The target was a DUF4249 domain-containing protein.

Target sequence: MKRIYWIYFFLILGLGTACTDVIEIETEASETQLVIDAWVTDESKAQTIKLSLTQPYFDQGNIVPALGATVIVFSEDSIPYPFVDLKNDGNYVWQPKIAGEKILTVGKQYALYVKYGEEEYFSISKVNRVPPIDSVNYFQQKYPVSPPNDLRQEGYQVDFYARDFAGEGDCYWVRAYRNDTLFDKPEQITIAYDGGFSPGGAADGLLFIIPIRAAASPDLYSANDKMKIELFSIPQEAFFFLQLVRTASTNGGIFATVPSNIPTNIQNLDQTNPKKVLGFFAVSAVSSLETVIDGSKAIPKPSGR

Starting minibinder: MERKLLQDIEILKKLGKMSKEERKEYALSITDEPVIVFALKEKNGKRRAKYIIFVKDGKATIYDL

Structure prediction before any mutation:
Amino acid sequence: MKRIYWIYFFLILGLGTACTDVIEIETEASETQLVIDAWVTDESKAQTIKLSLTQPYFDQGNIVPALGATVIVFSEDSIPYPFVDLKNDGNYVWQPKIAGEKILTVGKQYALYVKYGEEEYFSISKVNRVPPIDSVNYFQQKYPVSPPNDLRQEGYQVDFYARDFAGEGDCYWVRAYRNDTLFDKPEQITIAYDGGFSPGGAADGLLFIIPIRAAASPDLYSANDKMKIELFSIPQEAFFFLQLVRTASTNGGIFATVPSNIPTNIQNLDQTNPKKVLGFFAVSAVSSLETVIDGSKAIPKPSGR
Amino acid sequence: MERKLLQDIEILKKLGKMSKEERKEYALSITDEPVIVFALKEKNGKRRAKYIIFVKDGKATIYDL
Repeated sequence: MKRIYWIYFFLILGLGTACTDVIEIETEASETQLVIDAWVTDESKAQTIKLSLTQPYFDQGNIVPALGATVIVFSEDSIPYPFVDLKNDGNYVWQPKIAGEKILTVGKQYALYVKYGEEEYFSISKVNRVPPIDSVNYFQQKYPVSPPNDLRQEGYQVDFYARDFAGEGDCYWVRAYRNDTLFDKPEQITIAYDGGFSPGGAADGLLFIIPIRAAASPDLYSANDKMKIELFSIPQEAFFFLQLVRTASTNGGIFATVPSNIPTNIQNLDQTNPKKVLGFFAVSAVSSLETVIDGSKAIPKPSGR
Repeated sequence: MERKLLQDIEILKKLGKMSKEERKEYALSITDEPVIVFALKEKNGKRRAKYIIFVKDGKATIYDL
């Protein structure tokens, strides 16, 4: 009995001393980073700022909410707009208290303040003008080959019509919904610098080019589908951020897996602190149009479409 | 954004030694643009925002954090 215990004792010690997996696990992993998804609109509805944490290892797909933060948006007129995470899910929400109440006014600057633990973050963004959406039309489309990723081979393709303002420097983000579901894949990001150019556009401004008009249909629609198109004004920095997100995309939503090499406009207040944050702060004016697809109202397929 | 107003250690040290009215006058002396200034106070070797100073149209407003 004593010799058998010595054999098991040495076997246990041998197993303990061969902890190569434990040593490898104890090597320094990548730092957990705060992700701030702060996209506020001039709409009179609930506004949401999402705070989450990156995971330090490759096999993790989970989104971890960042809880207990202070999140405030300030106008240039010193008016505070607090965002509160009532559900403890990392979604910090501002609600209108009266009908028509909104945070943003076109032409004004707004500042983001975030306190998370011992860290404080800051950003500034300006609300740029957005043109109205004049109309939508749609036509029957059938692709010769089934597209990838469960995209529809046939249905209705929607084009939206709007005119960019005269002058350069206007940036936009086009968002589309099918039956109240946003098309949110990185490859579905449609952004415009100057909305496309139609030379000889008179005093009516410049019509958006065909690739931008088609942003209403990241996928095809069926008859009786509800569609909504949203045209966001964005700062130029937001245009380049989204462009980089689209190019560097992995799976998930725009902020689900933001690569650490994508520049942010959100800074640590203490520049002596090397702690990084990911994500972006932007403030947008929004034009929208929604309709229900009615096959009797479809137009003949336009030339070149 | 006025980077100098957020992150200049000498500005932050000056603001930390001022009264509330002195901070307003100082902010107006260094800019006339619409800017937001965080007044950081050092405590136990850590810098924390205590005030936000808004400058617009020749006026300064302080928000206490």

All structures and binding outcomes described here were computed, and none was measured in an assay.

## Candidate 1

R48E and F54M altered the binder's second strand. Arg48 had formed a salt bridge with target Glu118, close to the like-charged Lys115, and Phe54 had rested against target Phe74 and Ser78. The pair was a large predicted loss for binding. No reliable complex was obtained, perhaps because the new glutamate repelled Glu118 or because aromatic packing was lost.

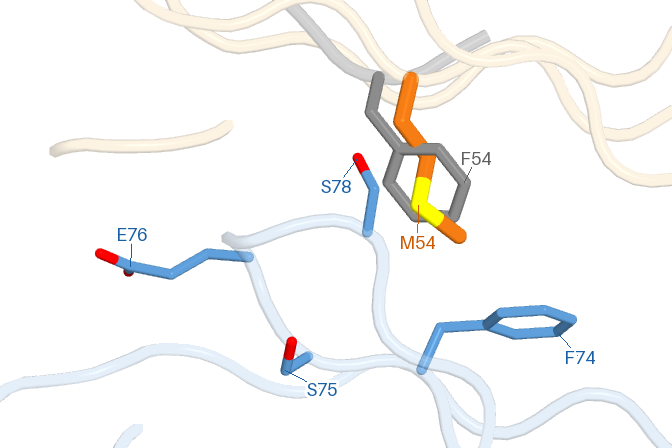
F54M is shown beside target Phe74, Ser75, Glu76 and Ser78, with the old side chain gray, the new one orange and target residues blue. Dashes in these pictures mark polar contacts in a single prediction; the description keeps to bonds found in a majority of the models.

## Candidate 2

M1Y, R48K and A49K replaced Met1, which grazed target Ile124, the salt-bridging Arg48, and Ala49, whose backbone hydrogen-bonded to target Glu120. Against the baseline, still the starting design, predicted binding was far poorer. The binder could not be placed with confidence, so no contacts singled out a cause.

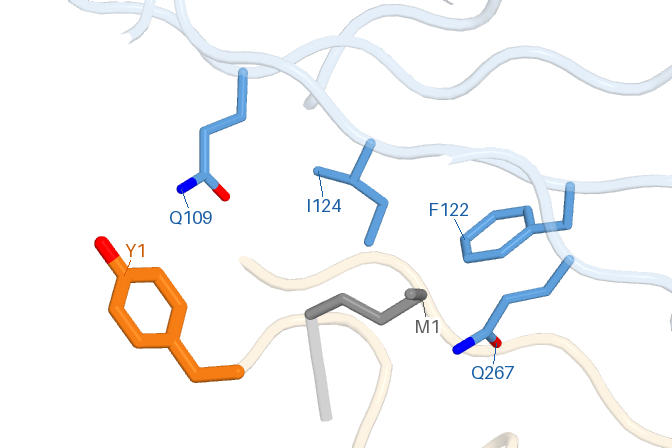
M1Y is shown with target Gln109, Phe122, Ile124 and Gln267.

## Candidate 3

F38P changed a first-strand residue lying against target Phe122 and Leu269, and R47W a second-strand residue touching target Asp270. Predicted binding was greatly improved, and this candidate became the baseline. Pro38 kept both partners, while Trp47 only brushed target Glu120. The binder shifted, with its Glu2 hydrogen-bonding to target Gln109 and its Ile9 and Ile36 reaching target Gln271 and Glu76, respectively. This reseating may have supplied the gain, though neither mutation was tested alone.

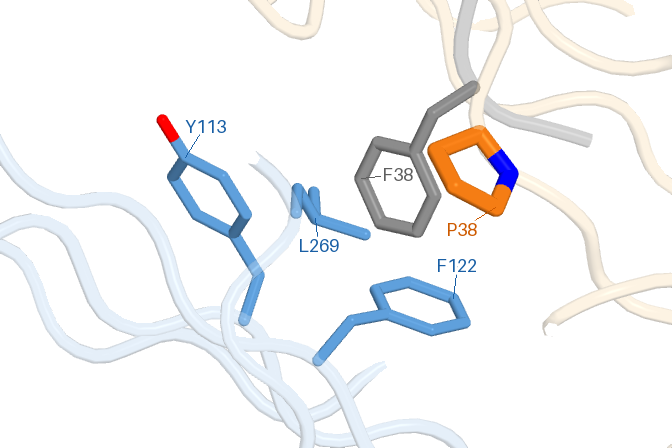
F38P is shown with target Tyr113, Phe122 and Leu269.

## Candidate 4

Q7H, P38L and K56H replaced loop residue Gln7, which skimmed target Gln267, Pro38 on the hydrophobic patch, and second-strand Lys56, which formed salt bridges with target Glu76 and Asp77. As modelled, the set was a large loss for binding. His7 hydrogen-bonded to Gln267, and Leu38 kept the proline's partners. His56 touched both acids and hydrogen-bonded to Glu76, but formed no salt bridge. A mostly neutral histidine plausibly suited this acidic loop less well, although contacts were also lost elsewhere.

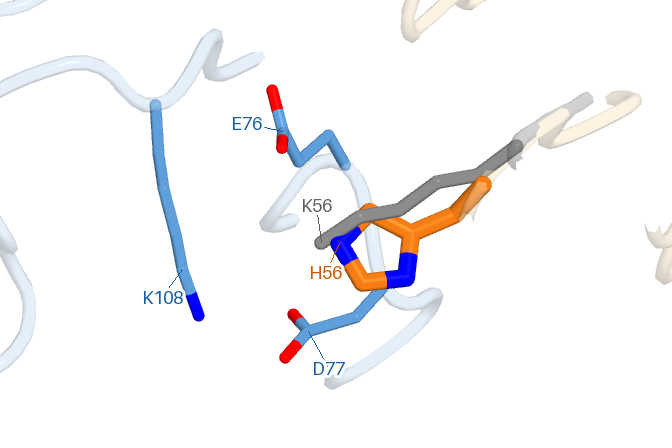
K56H is shown with target Glu76, Asp77 and Lys108.

## Candidate 5

I52L, Y63R and L65V affected second-strand Ile52 (on target Phe74 and Phe122), third-strand Tyr63 (on target Phe74 and Pro80) and terminal Leu65 (on target Tyr113). Together they were a predicted loss for binding. All those contacts persisted, and Arg63 added a hydrogen bond to the backbone of target Ser78. The contacts gave no clear explanation, but a charged side chain may have covered Phe74 and Pro80 less well than a ring.

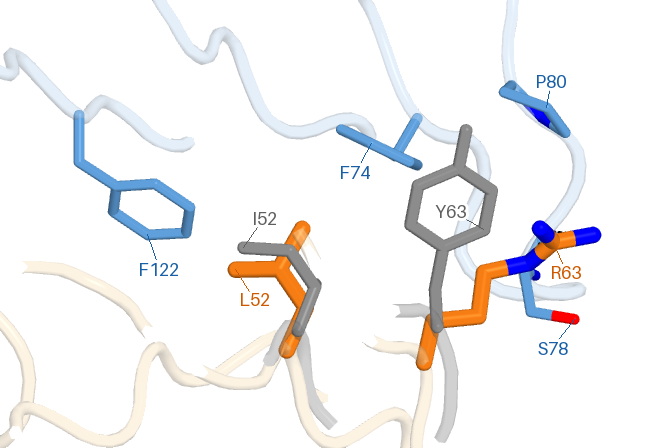
Y63R and I52L are shown with target Phe74, Ser78, Pro80 and Phe122.

## Candidate 6

A49N and T61L replaced Ala49, with its backbone bond to target Glu120, and third-strand Thr61, which lay against target Ser78. In computed binding, the baseline held a large advantage. Asn49 touched Glu120 without that bond, Leu61 found no stable partner, and binder Lys46 lost polar links to target Glu118 and Glu119. The larger side chains may have fitted poorly where the chains approached closely.

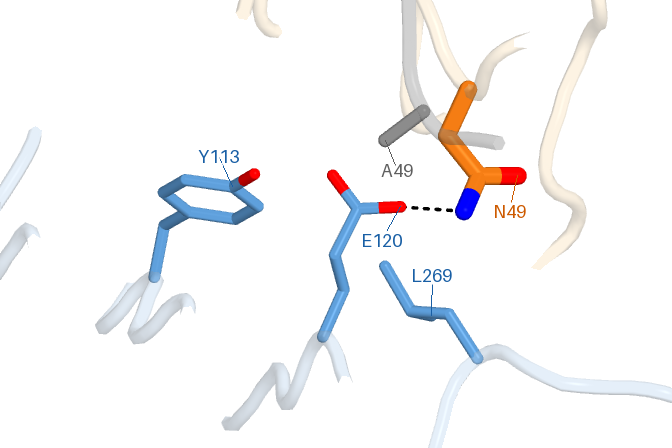
A49N is shown with target Tyr113, Glu120 and Leu269.

## Candidate 7

P38F alone restored phenylalanine where proline touched target Phe122 and Leu269. Predicted binding was impaired. Phe38 reached only Phe122, and binder Ile52 lost its contact with that residue. In this pose, the compact proline apparently allowed a better fit.

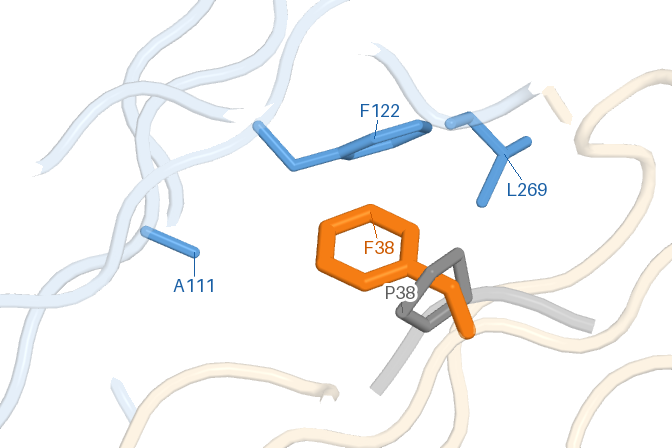
P38F is shown with target Ala111, Phe122 and Leu269.

## Candidate 8

I9G and I52W replaced first-helix Ile9, which touched target Gln271, and Ile52, which spanned target Phe74 and Phe122. By prediction, they amounted to a large loss for binding. No dependable pose emerged. Glycine could have loosened the helix, or tryptophan could have crowded the aromatic surface.

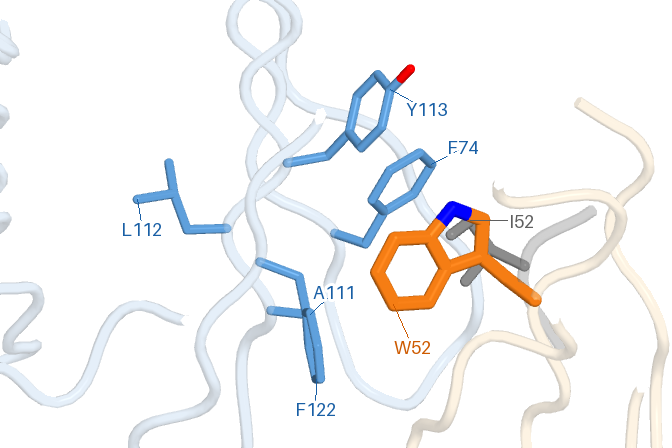
I52W is shown with target Phe74, Ala111, Leu112, Tyr113 and Phe122.

## Candidate 9

R3K, F54T and L65Y were combined. Loop residue Arg3 had no lasting contact, Phe54 covered target Phe74, Ser75, Glu76 and Ser78, and Leu65 met target Tyr113. The combination was a large computed loss for binding. The binder's placement was uncertain, and one possible cause was that threonine could not cover the surface left by the ring.

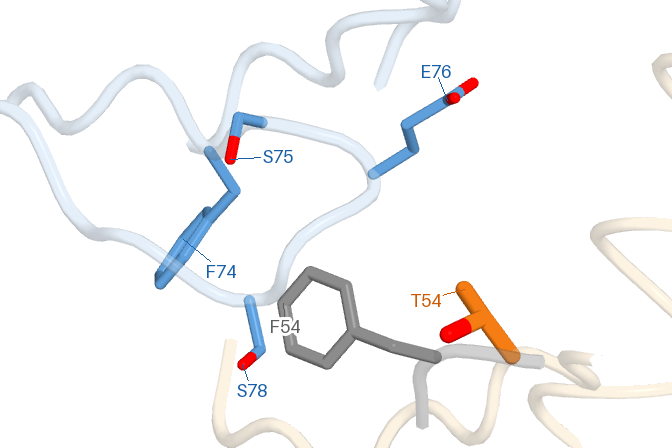
F54T is shown with target Phe74, Ser75, Glu76 and Ser78, with the variant laid onto the earlier pose.

## Candidate 10

R3V and I36K changed the unengaged Arg3 and first-strand Ile36, which contacted target Glu76, Gln109, Tyr110 and Ala111. Predicted binding favored the baseline by a wide margin. No convincing complex formed, possibly reflecting the cost of burying a charge in place of isoleucine.

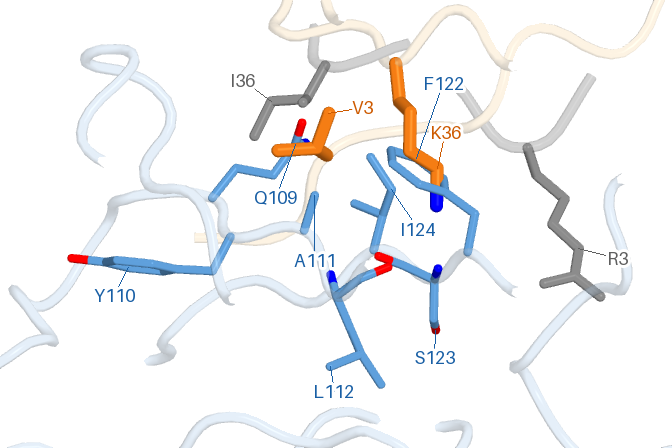
I36K and R3V, laid onto the earlier pose, are shown with target residues including Gln109, Tyr110, Ala111 and Phe122.

## Candidate 11

I9V shortened the helix residue resting on target Gln271. Modelled binding was improved, and the mutation entered the baseline. Val9 still touched Gln271, while binder Phe54 lost target Ser75 and Glu76, and binder Glu2 lost its bond to target Gln109. These changes did not explain the gain, but suggested that the Glu2 bond was dispensable.

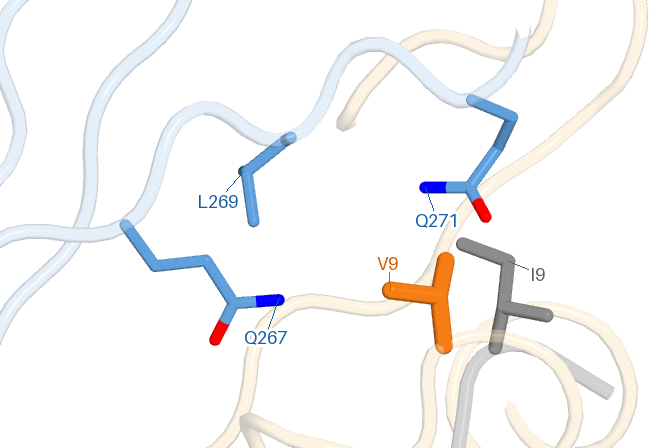
I9V is shown with target Gln267, Leu269 and Gln271.

## Candidate 12

Q7F, E33F and I36V replaced Gln7, near target Gln267, loop residue Glu33, salt-bridged to target Lys126, and Ile36, whose partners now also included target Ile124. On the calculations, this was a large loss for binding. The pose moved and Phe7 met target Leu269, but neither Phe33 nor Val36 held a steady contact. The new packing probably failed to offset the lost charge pair and isoleucine contacts.

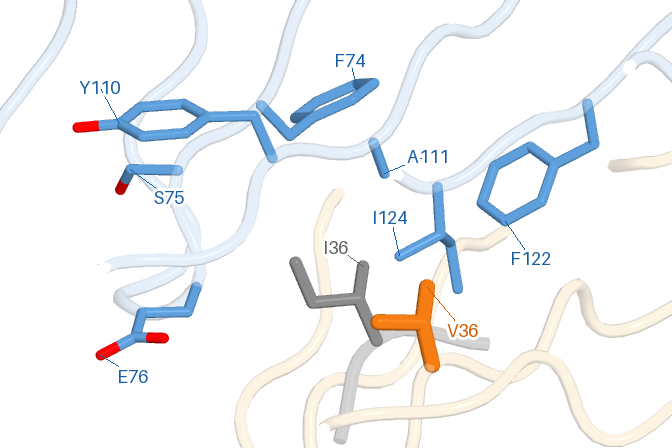
I36V is shown with target residues including Glu76, Tyr110, Ala111 and Ile124.

## Candidate 13

M1E, K46E and Y63V changed the unengaged Met1, second-strand Lys46, now salt-bridged to target Asp270, and Tyr63, on target Phe74 and Pro80. The trio was a large predicted loss for binding. Glu46 disengaged, Val63 touched target Phe74 and Ser78 but not Pro80, and binder Thr61 left Ser78. Charge reversal and removal of the ring could each have contributed.

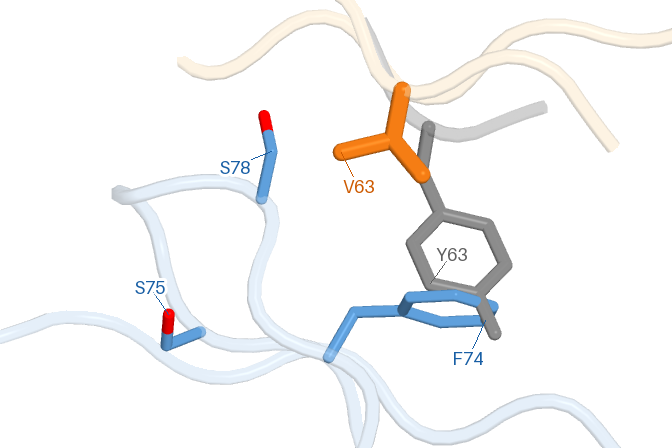
Y63V is shown with target Phe74, Ser75 and Ser78, with the old binder laid onto the new pose.

## Candidate 14

R3L, L12Q and P38F replaced the unengaged Arg3, first-helix Leu12, which grazed target Leu269, and Pro38, on target Phe122 and Leu269. The predicted binding advantage went to the candidate, which became the baseline. In a shifted pose, Leu3 lay against target Glu76 and its backbone hydrogen-bonded to target Gln109, while Gln12 brushed target Gln271. Phe38 covered target Tyr113, Phe122 and Leu269, and binder Leu5 and Ile36 also met Phe122. Since P38F alone had been unfavorable in candidate 7, the ring's value probably depended on the surrounding sequence and pose.

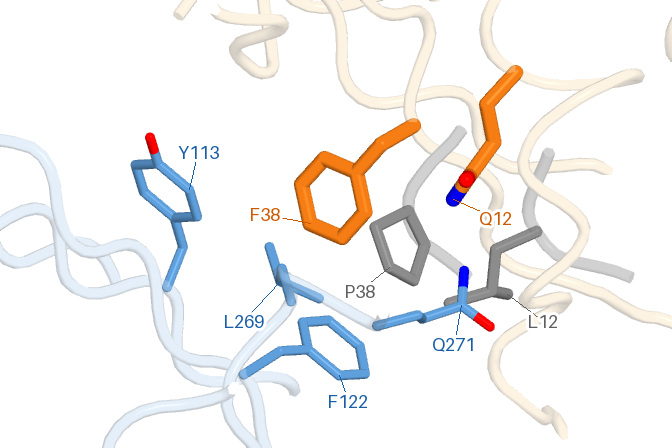
P38F and L12Q are shown with target Tyr113, Phe122, Leu269 and Gln271.

## Candidate 15

K56R exchanged the lysine paired with target Glu76 and Asp77. Predicted binding was preserved, and the baseline was kept. Arg56 retained both salt bridges and added a hydrogen bond to the Glu76 backbone, suggesting that either positive side chain sufficed.

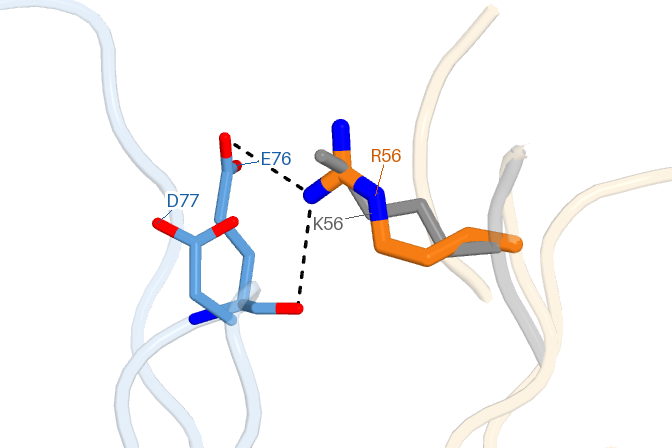
K56R is shown with target Glu76 and Asp77.

## Candidate 16

K46M and K56R replaced Lys46, by now only skimming target Glu118, and the salt-bridging Lys56. As modelled, the pair made little difference to binding and was not carried forward. Met46 leaned on Glu118, Arg56 kept a salt bridge only to target Glu76, and binder Arg48 gained contacts with target Glu118 and Glu120. The charge at position 46 seemed unnecessary in this pose.

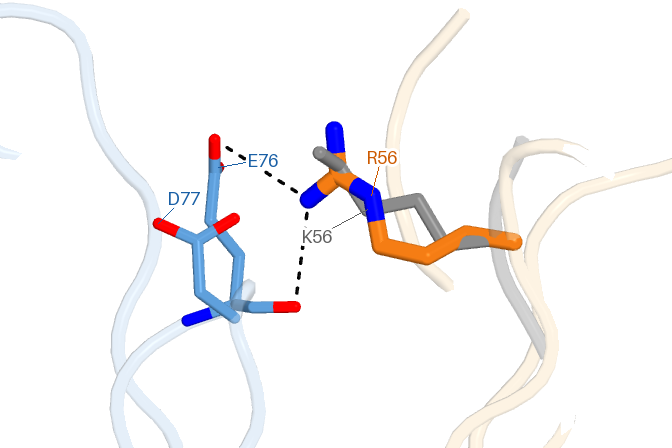
K56R is shown beside target Glu76 and Asp77.

## Final design and target preferences

Candidate 14 was the best overall, with a confidently modelled interface and far better predicted binding than the start. It carried R3L, I9V, L12Q and R47W, with position 38 back at phenylalanine.

Final sequence: MELKLLQDVEIQKKLGKMSKEERKEYALSITDEPVIVFALKEKNGKWRAKYIIFVKDGKATIYDL

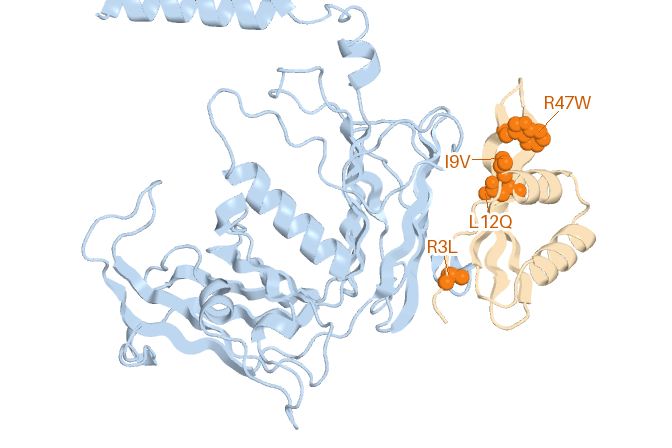
The final complex is shown with the target pale blue, the binder pale orange and side chains differing from the start as orange spheres.

The predictions favored a hydrophobic binder sheet over the target's exposed nonpolar residues. Binder Ile52 and the aromatic Phe54 and Tyr63 gathered around target Phe74, binder Leu5, Ile36 and Phe38 met target Phe122, and binder Leu65 touched target Tyr113. Position 38 suited proline or phenylalanine, depending on context. At the edges, the favored design placed lysine at 56, where arginine also served, against target Glu76 and Asp77. It kept Arg48 by target Glu118 and small residues at 49 and 61, and set Leu3 beside target Glu76.

The predictions disfavored candidates that reversed the charge at 46 or 48, put histidine at 56, removed the rings at 54 or 63, charged or shortened Ile36, or enlarged residues 49, 52 or 61. Each of these mutations came with others, so its individual cost remained an inference.